Tuning a nanobody against a DUF3310 protein

The target was a DUF3310 domain-containing protein from Sutterellaceae, possibly one domain of a longer chain. The site was a mostly helical surface, and the binder was a nanobody of 121 residues.

Target sequence: MTTDNVNHPQHYENHKIVLEPIGIIEGLPFSIANVIKYITRAHDKGSPLEDYRKAKWYYNRANRAFSHERLNSLLAPLAILRFSDNGTLRDFGRQIFNGREPWMAWTLIGNDLNRFIYALLDEHDMVPEELKEG

Starting nanobody: QVQLVESGGGLVQPGGSLRLSCAASGINLIVSVVGWYRQAPGKQRELVARSGVLGTTYYADSVKGRFTISRDNDKSTVYLQMNSLKPEDTAVYYCNIREYSSDPYDKTDSWGQGTQVTVSS

Co-folded model of the target and the binder:
Amino acid sequence: MTTDNVNHPQHYENHKIVLEPIGIIEGLPFSIANVIKYITRAHDKGSPLEDYRKAKWYYNRANRAFSHERLNSLLAPLAILRFSDNGTLRDFGRQIFNGREPWMAWTLIGNDLNRFIYALLDEHDMVPEELKEG
Amino acid sequence: QVQLVESGGGLVQPGGSLRLSCAASGINLIVSVVGWYRQAPGKQRELVARSGVLGTTYYADSVKGRFTISRDNDKSTVYLQMNSLKPEDTAVYYCNIREYSSDPYDKTDSWGQGTQVTVSS
């Protein structure tokens, strides 16, 4: 039964469509794709502060390159990430597809990048030297 | 309005366990560094445990292996599990939450009222 203008599959969960997240990300402009890449890396391994700083650099580049209207069209496909097996990508998709225009969600992501960077800097200065991993 | 309500303190024998809770309202824990501090009579307040925004933890040497900080961001609650308690752990324990803003000059520290932990035979 199709009760809206878009024939959304009501049985999406019963017919498991597995979309490769990398395929959707590869279709994005380089700057936007790298924001997602470095946020994802920050949660997995290595240098979370460095990765968040890189994500912020690419975030700023995307904001210089694209209008809000263009961001809406570029970010809309990321809603599919809500179904990703990767928790970080799933949370990212949920932020984009939460009832607001994608450019507004993108602004909130940028604010979160700043908040994480500032918190990580504080945490670094607060950790005793013997516990730091250099 | 930001409110932090601590609970779970009390009197316990050496070797015992307590679990402290800090229920936070009006705070976004996802973008917060959370911690537990303690202050014994006549002493300065000292950091006991901290949990960073990505889950990295820090513990004071005196409590490593015995205490565990955790948080539930969805319930806006911070926990401190205290095992193998010793008389020197006796103190008032304070919950601290530092919420970060996108402006580096606008971060907010919130403190609870404290909960007494007493370890004696």

Both chains are numbered sequentially, so nanobody positions do not follow an antibody numbering scheme. The site took in the target's helical residues between D112 and H124, others between G87 and D91, and P48 and L131, with H43, K132 and E133 in loops. All structures and effects on binding were computed, and none was measured. Each mutant was built from and compared with the best design so far, called the template.

The first mutation was I30R, in CDR1. The starting nanobody had no reliable placement on the target, so I30 had no identifiable partners. The mutant ranked better and became the template. R30 formed a salt bridge with the target's D112, and this pairing of opposite charges probably helped anchor the loop.

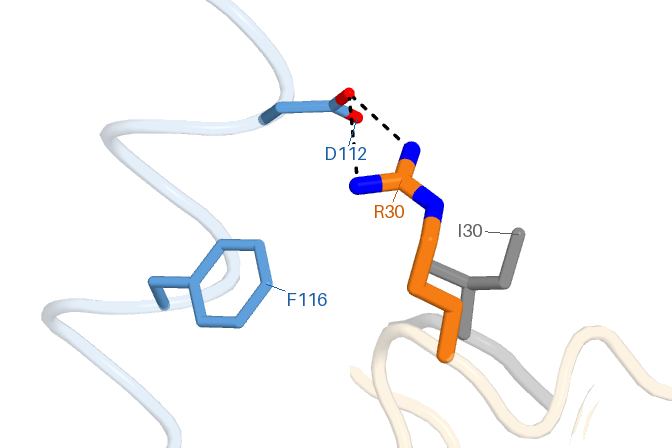
I30R near the target's D112 and F116, with the old side chain in gray, the new one in orange and target residues in blue. The close-ups each come from a single predicted structure, whose polar contacts are dashed; the text follows the consensus of the predictions, so the two can differ.

V53Y changed a CDR2 valine that rested against the target's F116, A119 and L120 and made a backbone hydrogen bond to E123. It ranked far worse, and the complex could no longer be placed with confidence. A tyrosine ring was probably too large for the hydrophobic spot that valine filled.

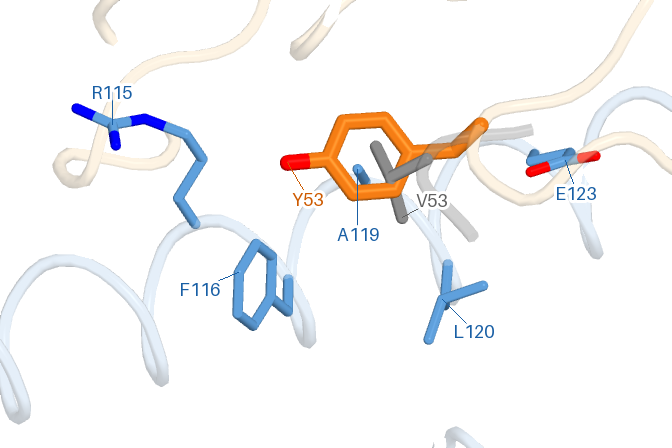
V53Y with the target's R115, F116, A119, L120 and E123.

R30Q replaced the arginine paired with the target's D112. This mutation was expected to reduce affinity, so R30 stayed. Glutamine only grazed the target's F116. It is fairly long and polar but neutral, which suggests that the positive charge mattered.

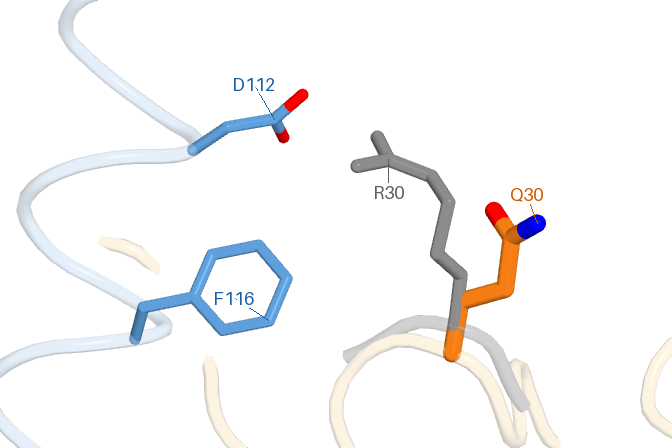
R30Q beside the target's D112 and F116.

In CDR3, Y100V altered a tyrosine that lay against the target's R115, Y118, A119 and D122, with hydrogen bonds to D122 and, through the backbone, to R115. The mutant ranked far worse and had no dependable binding pose. Valine has neither the broad ring nor the hydroxyl, and either loss may have hurt.

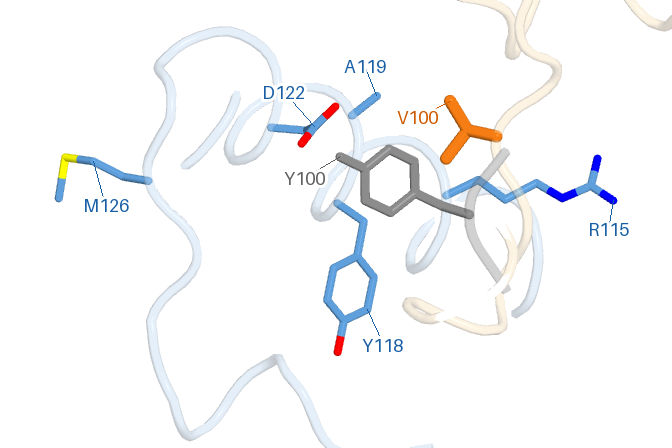
Y100V among the target's R115, Y118, A119, D122 and M126.

T56S trimmed a CDR2 threonine that had no lasting contact with the target. The ranking was essentially unchanged, and the template kept threonine. Serine just brushed the target's E123, as might be expected of a mild substitution at the edge of an interface.

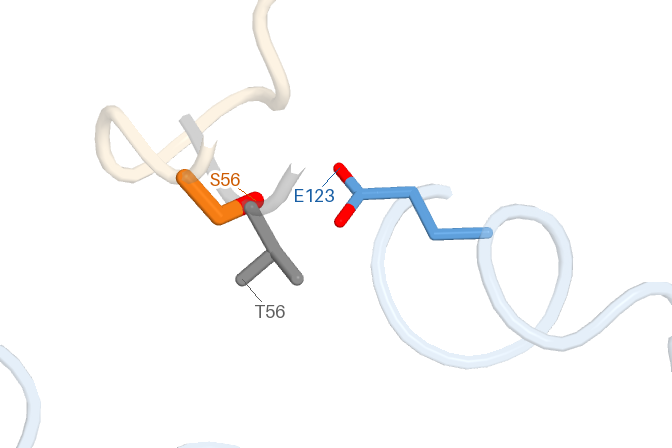
T56S near the target's E123.

L54A shortened a CDR2 leucine that touched the target's H43, P48, F116 and L120. It was expected to enhance affinity and was carried forward. Alanine kept only the contact with P48, so the contacts alone do not explain the gain. Leucine may have been a tight fit, with the smaller residue letting the loop settle more comfortably.

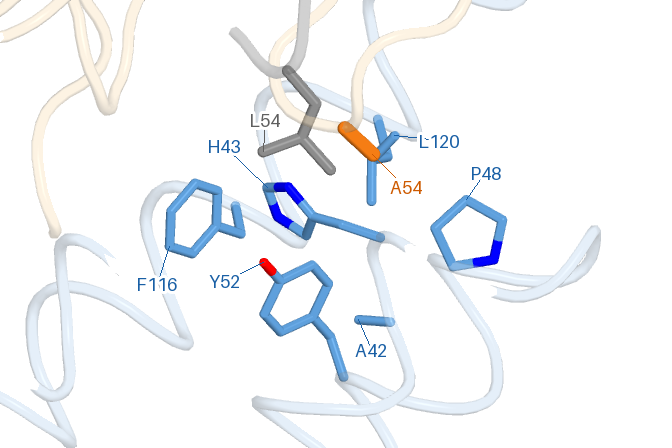
L54A with the target's H43, P48, F116 and L120.

Y100A cut back the tyrosine that, in this template, packed against the target's Y118, A119 and D122 and hydrogen bonded to D122. A large drop in affinity was predicted, and no convincing pose remained. As with valine, a smaller nonpolar residue apparently could not stand in for tyrosine along this helix.

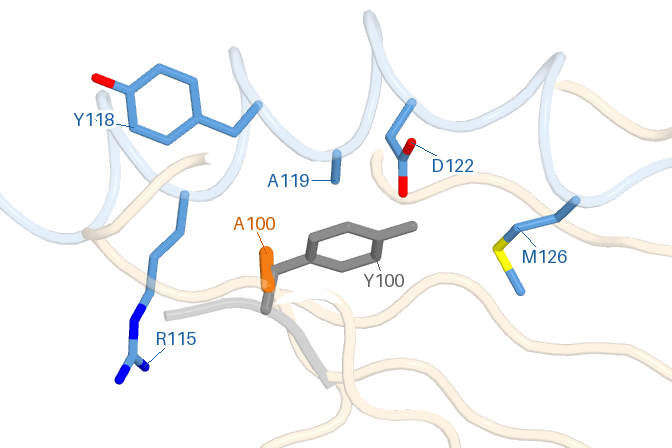
Y100A facing the target's R115, Y118, A119 and D122.

By now the binder's R30 touched the target's G87, hydrogen bonded to T88 and formed salt bridges with D91 and D112. R30Y put an aromatic ring in its place and ranked far worse. Tyrosine still reached G87 and made a hydrogen bond to the target's R90, but that seemed poor compensation for losing the charge pairing.

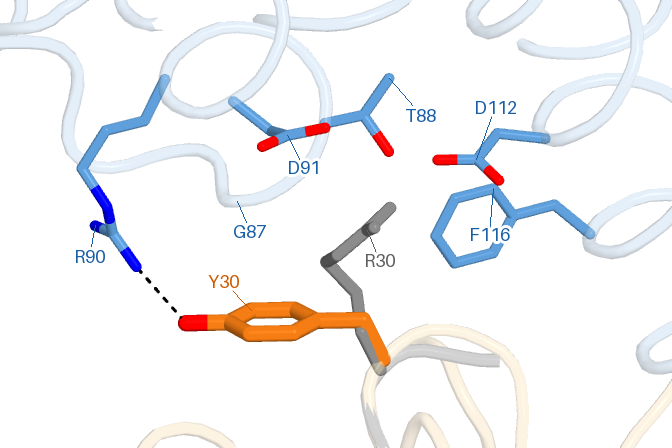
R30Y among the target's G87, T88, R90, D91 and D112.

G52L added a side chain to a CDR2 glycine that only skimmed the target's E123. The mutant ranked worse. Leucine packed against E123, while the binder's L47 reached the target's L131 and its R50 hydrogen bonded to the backbone of the target's M126. However, R30 lost its bond to the target's T88, and V53 lost touch with the target's L120. The added bulk probably nudged the nanobody away from more useful contacts.

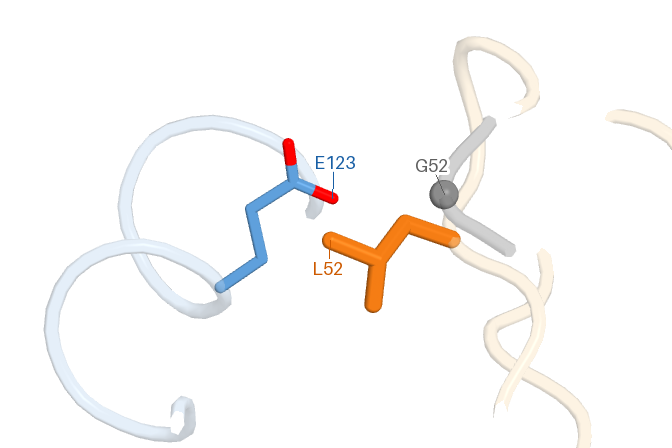
G52L next to the target's E123.

A54N+S102I changed the alanine resting on the target's P48 and a CDR3 serine touching the target's N111. The pair was expected to reduce affinity sharply, and the pose became uncertain. A polar amide may have suited the spot beside P48 badly, or isoleucine may have crowded N111, but the two effects could not be separated.

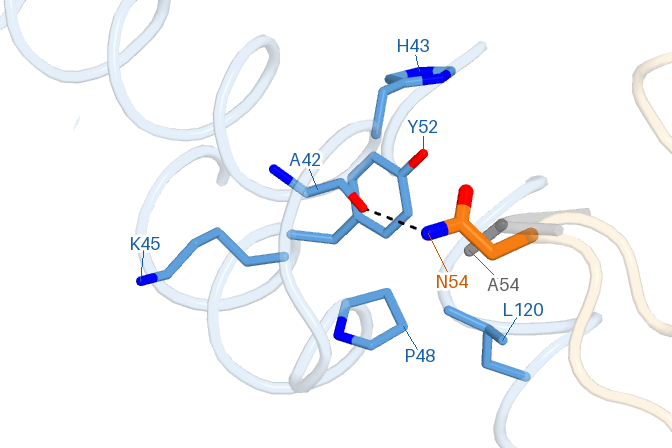
A54N with the target's A42, H43, K45, P48, Y52 and L120.

Y58I replaced a CDR2 tyrosine that leaned on the target's L131. It ranked about level with the template and was not kept. Isoleucine made no consistent contact with the target, so this tyrosine's packing seemed to contribute little.

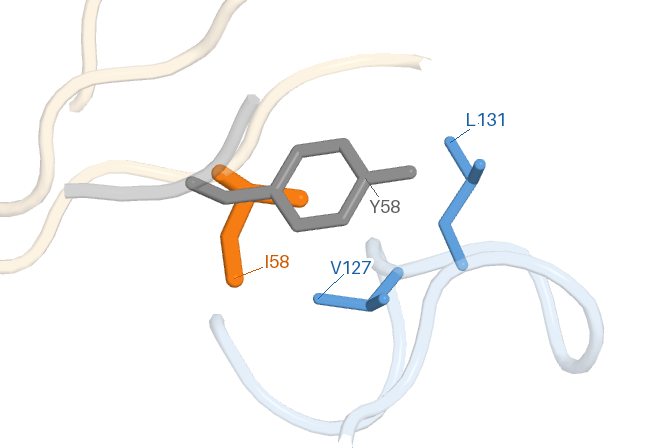
Y58I near the target's V127 and L131.

R30S+S102T combined a change to the arginine engaging the target's G87, T88, D91 and D112 with one to the serine beside its N111. This mutant ranked worse. The pose shifted, leaving S30 with only a faint touch on the target's F116 and T102 with one on R115. Losing the salt bridges was a plausible cause, given the other substitutions at position 30, though S102T may have contributed.

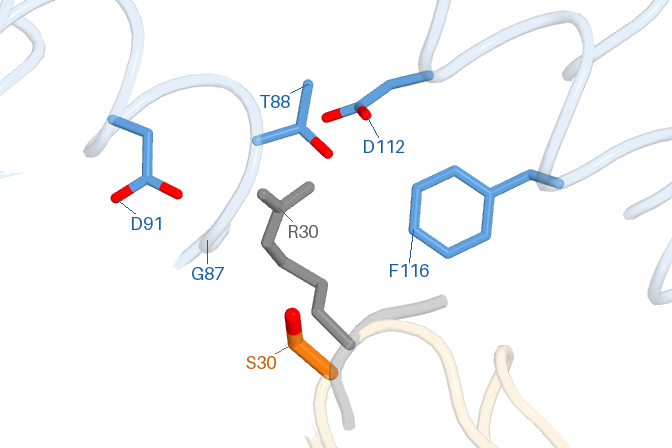
R30S with the target's G87, T88, D91, D112 and F116.

A54W swapped the alanine against the target's P48 for tryptophan. It ranked far below the template, with no trustworthy placement. Together with alanine's advantage over leucine, this pointed to limited room at position 54.

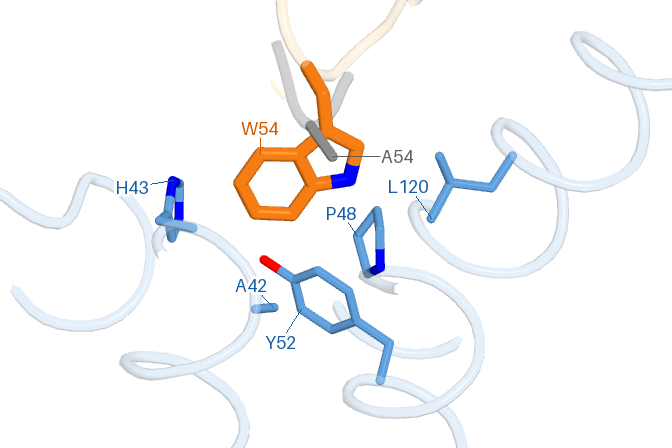
A54W beside the target's H43, P48, Y52 and L120.

V31T exchanged a CDR1 valine, packed against the target's R115 and F116, for a polar residue of similar shape. The mutant ranked far better and became the template. Threonine kept those contacts and also reached the target's D112. Its hydroxyl may have suited these charged neighbors better than a methyl group, although no hydrogen bond was seen.

Other contacts changed too. The binder's Y105 replaced its P104 against the target's Y118, while R30 lost its links to the target's T88 and D112 and came near the like-charged R90. These shifts did not readily account for so large a gain.

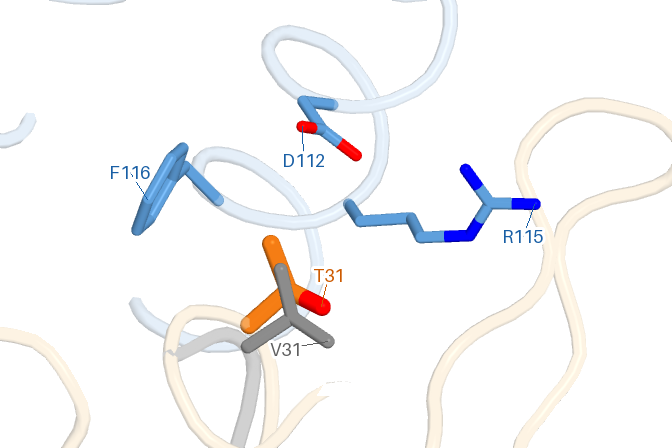
V31T with the target's D112, R115 and F116.

N28R+T56E changed a CDR1 asparagine that barely reached the target's D112, along with the CDR2 threonine that had no stable partner. The pair was expected to enhance affinity, and both mutations were kept. R28 formed salt bridges with the target's D91 and D112. Meanwhile, E56 sat near the target's E123, and the binder's framework residue D74 came near the target's D91, both potentially repulsive pairings. The new salt bridges offered the likeliest explanation, but neither mutation was tested alone.

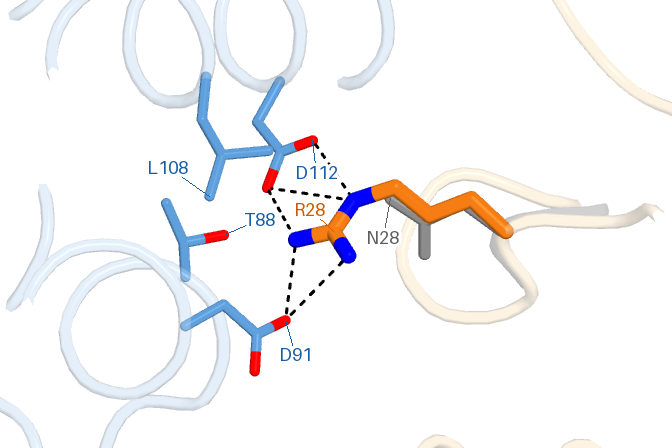
N28R near the target's T88, D91, L108 and D112.

T31I replaced the threonine nestled against the target's D112, R115 and F116. It ranked worse, and threonine was retained. Isoleucine kept R115 and F116 but lost D112, and the binder's R28 moved near the like-charged R115. R30 regained its bond to the target's T88, the binder's S102 touched R115, and the like-charge pairings of R30 and D74 eased, yet these changes were not enough. With both valine and isoleucine trailing threonine, the position appeared to prefer a small polar side chain.

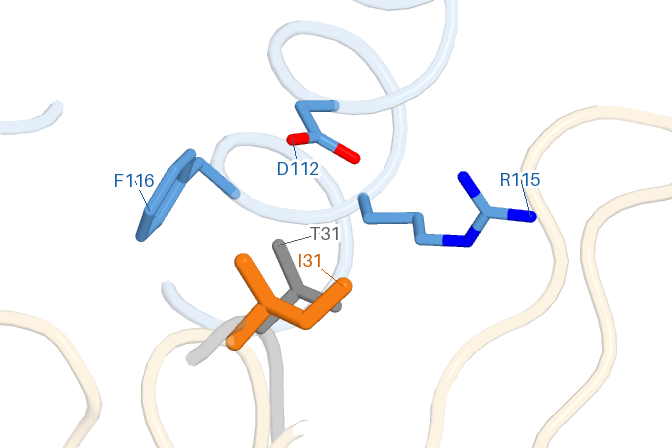
T31I against the target's D112, R115 and F116.

The best design overall was N28R+I30R+V31T+L54A+T56E. It ranked far better than the starting nanobody, and its interface was predicted with confidence.

Final nanobody: QVQLVESGGGLVQPGGSLRLSCAASGIRLRTSVVGWYRQAPGKQRELVARSGVAGETYYADSVKGRFTISRDNDKSTVYLQMNSLKPEDTAVYYCNIREYSSDPYDKTDSWGQGTQVTVSS

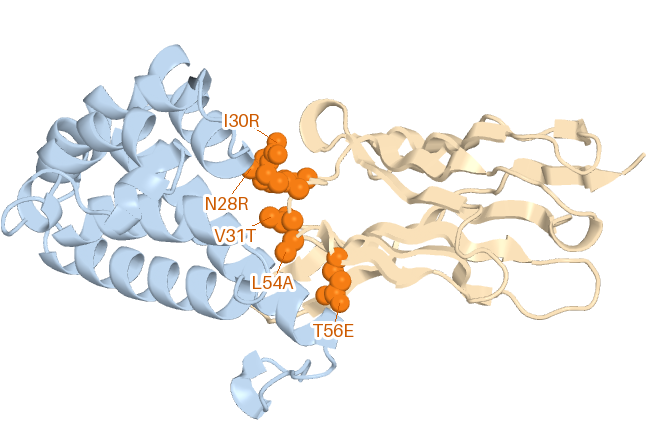
The whole final complex, with the target in pale blue, the nanobody in pale orange and the side chains that differ from the start as orange spheres.

Taken together, the predictions favored positive charge in CDR1, facing the target's D91 and D112. Arginine outranked every alternative tried at binder position 30, and R28 reached both aspartates, though its benefit was seen only alongside T56E. At position 31, threonine was preferred to purely hydrophobic residues against the target's D112, R115 and F116.

In CDR2, the predictions favored compact side chains: valine at 53 on the target's F116, A119 and L120, alanine at 54 by its H43 and P48, and glycine at 52. In CDR3, they favored tyrosine at 100, lying along the target's helix from R115 to D122. The binder's R98 and K107 also formed salt bridges with D122, but were never varied. Positions 56 and 58 looked more forgiving. The changes to avoid, by these predictions, were removing the charge at 30, shrinking Y100 and adding bulk at 52 to 54.